The target was the DRBM domain of ribonuclease 3 from Azobacteroides pseudotrichonymphae genomovar. CFP2: NFKSKLFEWCQKHKILLQFQTLENFTDNNRNVVFQIQALLNNHIAGIGIGYSKRESQQHASQMTWRKIRT

The starting antibody Fv was: VH: EVQLVESGGGLVQPGRSLRLSCTASGFTFSDYFMSWVRQAPGKGLEWVAEINNFLNFLHTEYAESVKGRFTISRDDSKSIVYLQMNSLRTEDTALYYCTRESERIVRKYPGWTVVFDVWGKGTTVTVSS VL: DIQMTQSPSSVSASVGDRVTITCRASQSVSFYLNWYQQKPGKAPKLLIYAADSLESGVPSRFSGSGSGTDFTLTISSLQPEDFASYFCQQFSFYYFTFGGGTKVEME

Modelled complex:
């Protein structure tokens, strides 16, 4: 679970983690798709899309995790 | 306008070292993962190493074939990525490309992936007795 | 590591032909499979990302399909500029692997 890993990492490093919901859109089958970006100390770190806010947060967290892992 | 220009290739003996440089222009260098990908003569492509620096968290990753021998680094103030190649072997002979990684949002199957969207022309490394 | 097996290694074709190239992964890569074109003496160029998404500026005669372990790249009507080598590439979050390539050459 990338969102949980990211929360724990941010707490450890005293980094502010925020999720911003961006404007939704529709896919080719007319399903609503949520777009969410993750910010670390107000820097855009990852963007995710999904069929729910939870799924989109997971994808944004996964992209963010890729950038901060050492 | 977006360009990657590699340099530093040459002919070296096995066991020696060589340092490649890649100068980037036309984009915000510090926002991107950078990679090296090599191609042996008449052969396919092989990813070598990647690097990113986000909020001073340095990320590096290496292919198993070069781990322990090669070191990737970057200087964001100069927009340069380097590949330090130590203990060179004949099998390291290749054209070495500098590449930029980019995320692509996948709307049909909501998610994202990574592509190599910008490539330099490459610099040739020949390791031979 | 995930191995990518590409077939055929080469194909001889004529302008106007339909060309199909396959790529097989040793374990599932979901849809994280990209395709590149490389003309002689040039760097690779991205054609398709995420199995079936066409990169901006790439002609619609190129298409991709597949997921999991089996993927195809199709050129619906081969043009003179399409004689080149084609490579698939997986992204597994931690590293990248390319297929061995397919050379499409004039019959």

Structures and their consequences for binding were all computed, not measured.

The first mutant was H:R107N, in CDR-H3, where the arginine lay against target F25 (H: and L: mark the heavy and light chains, target residues go unprefixed, and each chain is numbered sequentially). I'd call it a heavy loser for predicted binding. The model could no longer place the antibody reliably, perhaps because asparagine lacked the long, flexible stem to reach F25.

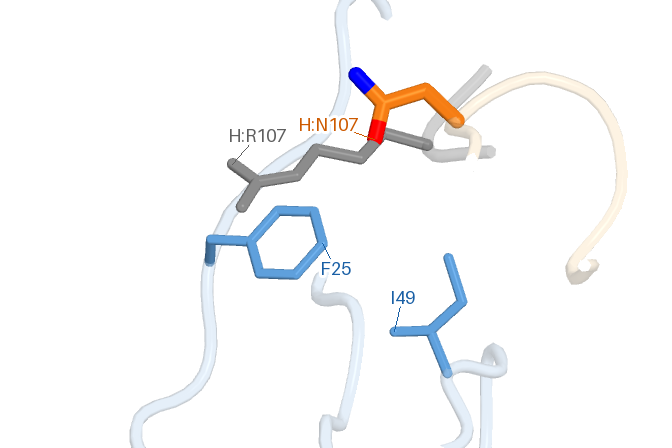
H:R107N near target F25 and I49, with the old side chain gray, the new one orange and target residues blue. Only one of the repeated predictions is pictured each time, with dashes for its possible hydrogen bonds; the discussion ignores those that don't recur across predictions.

H:F57Y/H:R107Y changed the same arginine along with a CDR-H2 phenylalanine that nestled against W9, H13 and I15. The model said the pair greatly weakened the interface. No dependable pose emerged, so I could not separate the added hydroxyl at H:57 from the rigid ring at H:107.

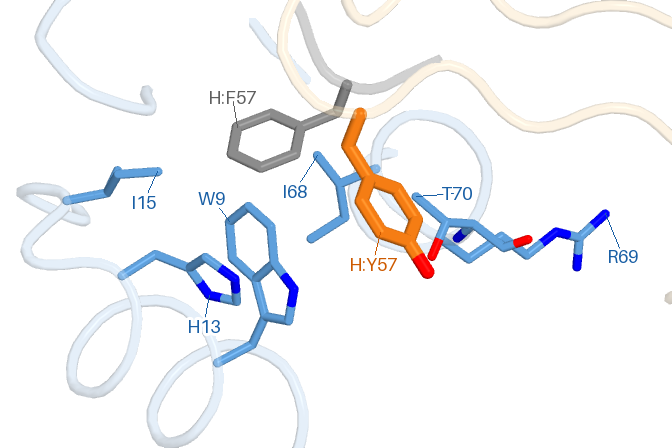
H:F57Y laid onto the earlier pose, near target W9, H13 and I15.

H:E103M/H:V106G replaced a CDR-H3 glutamate resting on M63 and a valine that grazed I49. Predicted binding deteriorated sharply, leaving no trustworthy complex. Either the lost charge or a loop loosened by glycine could have been responsible.

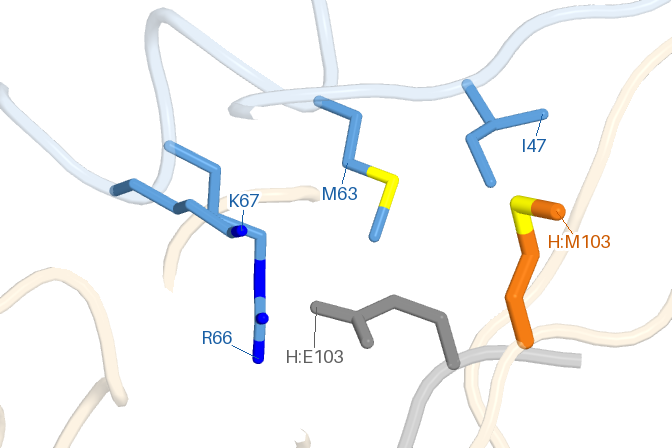
H:E103M near target I47, M63, R66 and K67.

In H:G111K/L:F93M, the CDR-H3 glycine had only brushed I49 and H59, while the CDR-L3 phenylalanine had touched Q62 and hydrogen-bonded to R69 through its backbone. What happened to computed binding was that it went up, and this mutant became the incumbent. L:M93 lay against F2, Q62 and R66, whereas H:K111 merely skimmed I49. Nearby, H:K108 gained packing and a backbone hydrogen bond with N28, H:P110 reached V33, and H:W112 lost its bond to the H59 backbone. A pliable methionine or a reshaped CDR-H3 may have helped.

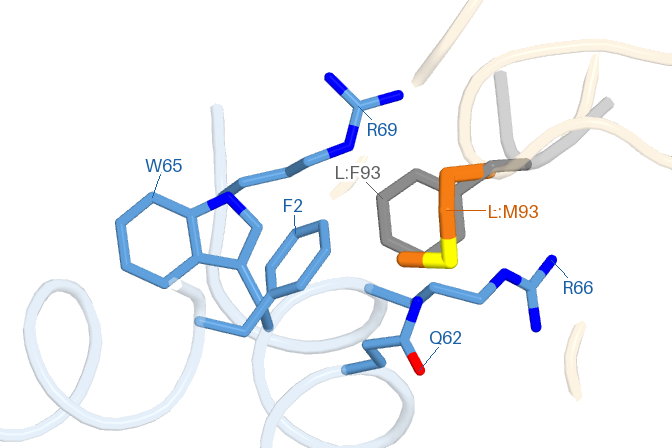
L:F93M near target F2, Q62, R66 and R69.

H:W112L/L:F91D exchanged two aromatics facing a target helix. The CDR-H3 tryptophan had covered H59, Q62 and M63, still hydrogen-bonding to H59, and the CDR-L3 phenylalanine had leaned on R66. The computed verdict was destabilizing for binding. Leucine kept only H59, aspartate made no lasting contact, and neighboring packing shifted, with H:E103 leaving M63. Reduced coverage of the helix was the likely cost.

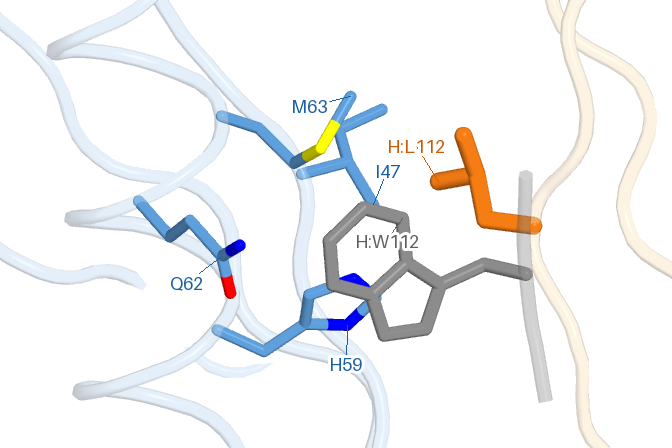
H:W112L near target H59, Q62 and M63.

H:F54H/H:W112R altered that tryptophan and the CDR-H2 phenylalanine seated among L40, I44, A45 and K67. I'd call this a predicted loser by a wide margin. There was no reliable pose to inspect, but both mutations put more polar groups where large rings had packed, which probably suited those surfaces poorly.

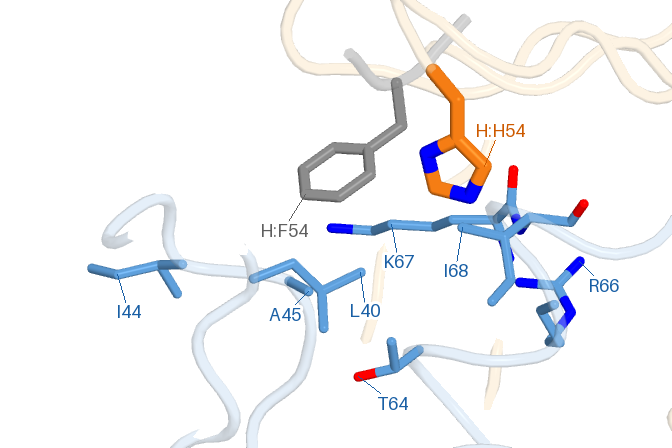
H:F54H laid onto the earlier pose, near target L40, I44, A45 and K67.

H:F57S put serine in place of the ring that met W9, H13 and I15. According to the model, it weakened the interface severely. Serine only grazed T70, and H:F54 came away from L40, I44 and A45, despite new contacts from H:N52 to K67 and H:E61 to R69. I inferred that the ring also helped seat the rest of CDR-H2.

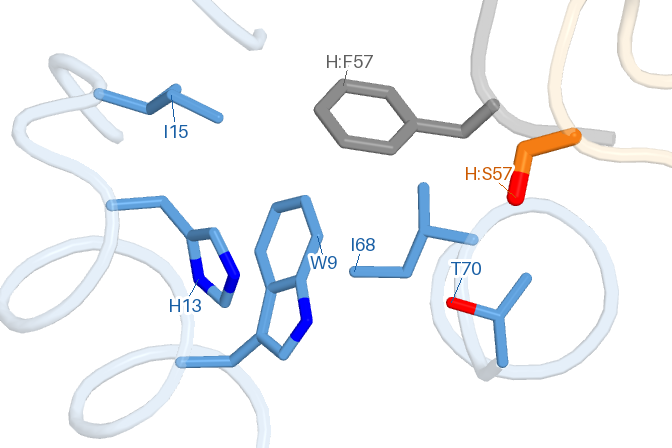
H:F57S near target W9, H13, I15 and T70.

H:F33E/H:L55S changed the CDR-H1 ring lying on R66 and K67 and the CDR-H2 leucine touching L40 and H43. Modelled binding deteriorated greatly, and the antibody's placement became uncertain. Glutamate could in principle have paired with those basic residues, but both mutations gave up nonpolar surface, which may have mattered more.

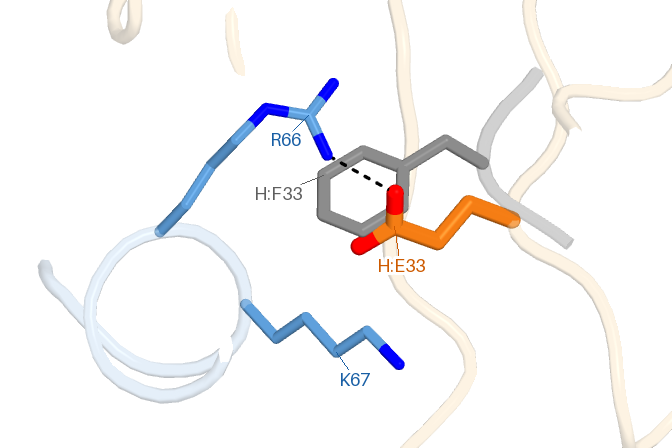
H:F33E near target R66 and K67.

H:R107M/H:W112S revisited the arginine on F25 and the tryptophan spanning H59, Q62 and M63. Predicted binding went down. Methionine still reached F25, consistent with a long, flexible chain sufficing for that contact. Serine hydrogen-bonded to H59 but supplied none of the indole's packing, which I suspected was costly, though the pair could not prove it. H:E61 also lost a salt bridge to R69, and L:M93 left F2.

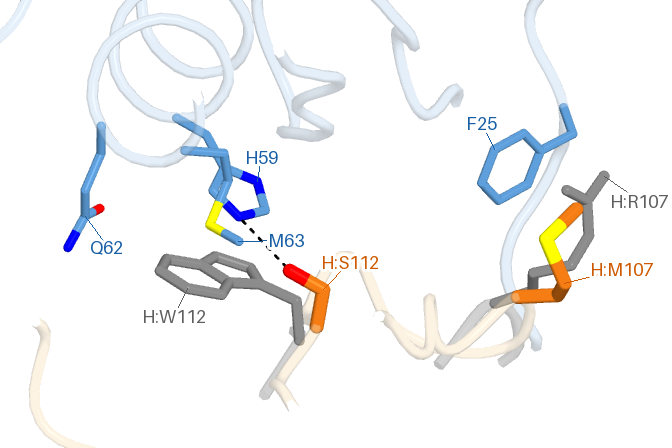
H:R107M/H:W112S near target F25, H59, Q62 and M63.

H:E103K/L:F96V reversed the charge beside M63 and shrank a CDR-L3 residue in glancing contact with R66. The model's verdict was strongly destabilizing, with no credible pose. Lysine may have been repelled near R66 and K67, although the earlier methionine mutant suggested that losing glutamate could itself matter. Neither change at H:103 was tested alone.

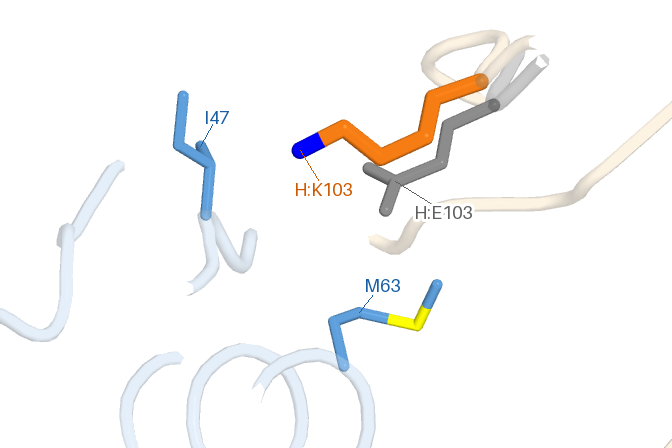
H:E103K laid onto the earlier pose, near target I47 and M63.

H:V115A/L:M93I trimmed a CDR-H3 valine with no persistent target contact and swapped the methionine on F2, Q62 and R66. I'd call it neutral for predicted binding, and the incumbent stayed. Isoleucine kept the same partners and alanine remained uninvolved, while H:E103 gained a hydrogen bond to H59 and L:F91 reached M63. Apparently L:93 could accommodate either hydrophobic shape.

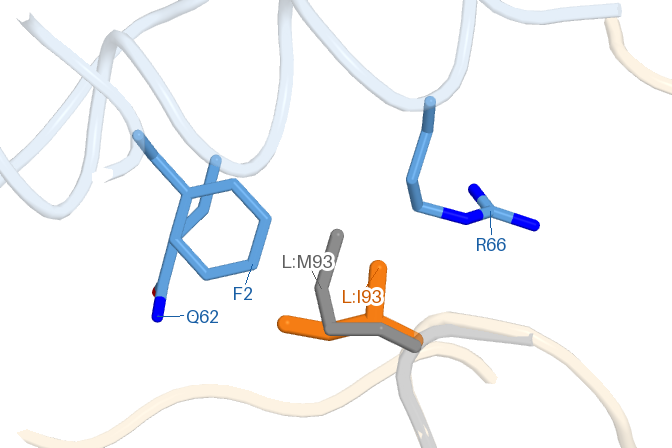
L:M93I near target F2, Q62 and R66.

H:P110L replaced the CDR-H3 proline that sat against D27, V33, I49 and Y51. The model said it strengthened the interface, making it the incumbent. Leucine covered V33, I49, G50 and Y51, and its backbone hydrogen-bonded to H59. H:W112 regained the H59 backbone and touched R66, and H:F54 reached H43, although the H:K108 contacts with N28 and the H:E61 salt bridge disappeared. Removing proline freed a backbone amide and relaxed the loop's geometry, which plausibly let it fit the target's strands and helix together.

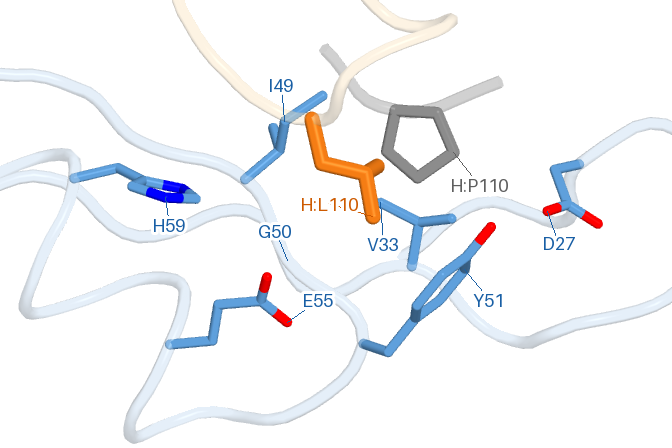
H:P110L near target V33, I49, G50, Y51 and H59.

H:L110I/H:K111N then changed that leucine, on V33 and I49 through Y51, and the adjacent lysine, which now rested on H59. Predicted binding improved, and both mutations were carried forward. Each position kept its partners and H:W112 lost R66, so the contacts did not explain the gain. Beta-branching might have steadied the loop, or shedding a positive charge might have suited this basic target.

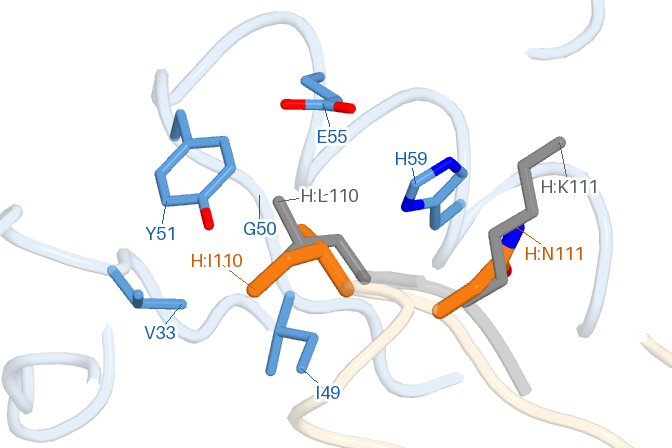
H:L110I/H:K111N near target V33, I49, Y51 and H59.

H:I105V/L:F91Y shortened the CDR-H3 isoleucine on I49 and added a hydroxyl to the ring on R66. What happened to modelled binding was that it fell steeply. Valine still touched I49, tyrosine added a hydrogen bond to R66, and H:N52 and H:V114 gained contacts, while H:F54 lost I44. These small shifts did not account for so large a drop.

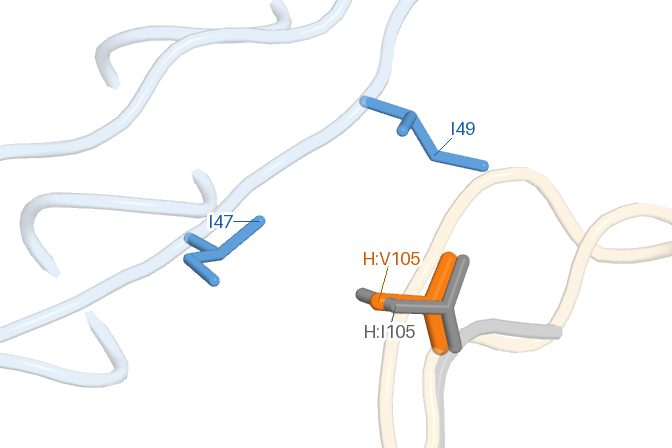
H:I105V near target I47 and I49.

H:F33D/H:F54L exchanged the ring on R66 and K67 and the one now surrounded by L40, H43, I44, A45, K67 and I68. The predicted verdict was heavily destabilizing. Aspartate formed salt bridges with R66 and K67, and H:N52 and H:N53 hydrogen-bonded to K67. Leucine, however, retained only A45 and K67, H:L55 left L40 and H43, and H:F57 left H13. The new polar contacts seemingly could not repay the lost CDR-H2 packing.

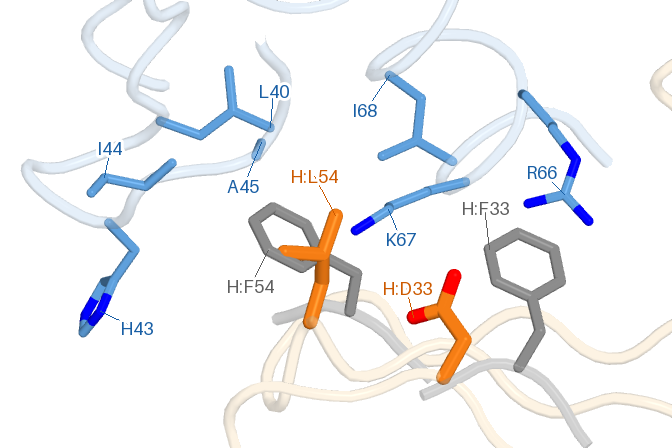
H:F33D/H:F54L near target L40, I44, A45, R66 and K67.

H:N111T/L:F91M replaced the asparagine against H59 and the phenylalanine against R66. I'd call it a loser for computed binding. Threonine only brushed I49 and H59, and methionine found no stable partner, though H:V114 picked up R66. Looser packing at either position could have explained it.

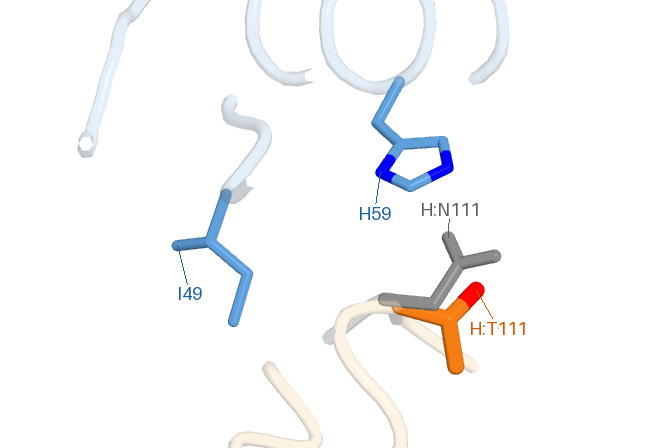
H:N111T near target I49 and H59.

The best design overall carried H:P110I/H:G111N/L:F93M. Its interface was modelled with confidence, and it was predicted to bind far better than the start: VH: EVQLVESGGGLVQPGRSLRLSCTASGFTFSDYFMSWVRQAPGKGLEWVAEINNFLNFLHTEYAESVKGRFTISRDDSKSIVYLQMNSLRTEDTALYYCTRESERIVRKYINWTVVFDVWGKGTTVTVSS VL: DIQMTQSPSSVSASVGDRVTITCRASQSVSFYLNWYQQKPGKAPKLLIYAADSLESGVPSRFSGSGSGTDFTLTISSLQPEDFASYFCQQFSMYYFTFGGGTKVEME

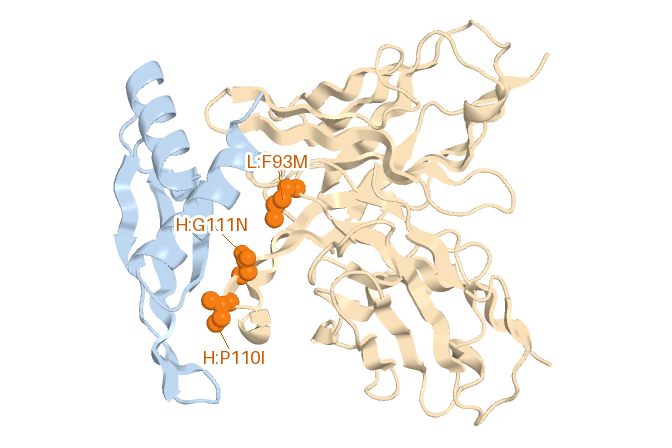
The final complex, with the target pale blue, the binder pale orange and the side chains of H:P110I/H:G111N/L:F93M as orange spheres.

Taken together, the predictions favored a binder with broad hydrophobic packing. In CDR-H2, that meant phenylalanine at H:57 against W9, H13 and I15, with H:F54 and H:L55 over the strand surface around L40 and H43. In CDR-H3, they favored a branched aliphatic residue at H:110, covering V33 and I49 through Y51 with its backbone available to H59. Alongside it sat a neutral asparagine at H:111, tryptophan at H:112 across the helix, and a long, flexible side chain at H:107 for F25.

Around R66, the favored arrangement kept the rings of H:F33 and L:F91 and the salt bridges from H:E50 and H:E101, though those glutamates were never varied. Methionine or isoleucine served at L:93. The clearest things to avoid were small polar residues at H:57 or H:107 and proline at H:110. On the weaker evidence of paired mutations, the predictions also favored keeping H:E103 and H:I105, and leaving interface aromatics in place even where a replacement offered a new hydrogen bond or salt bridge.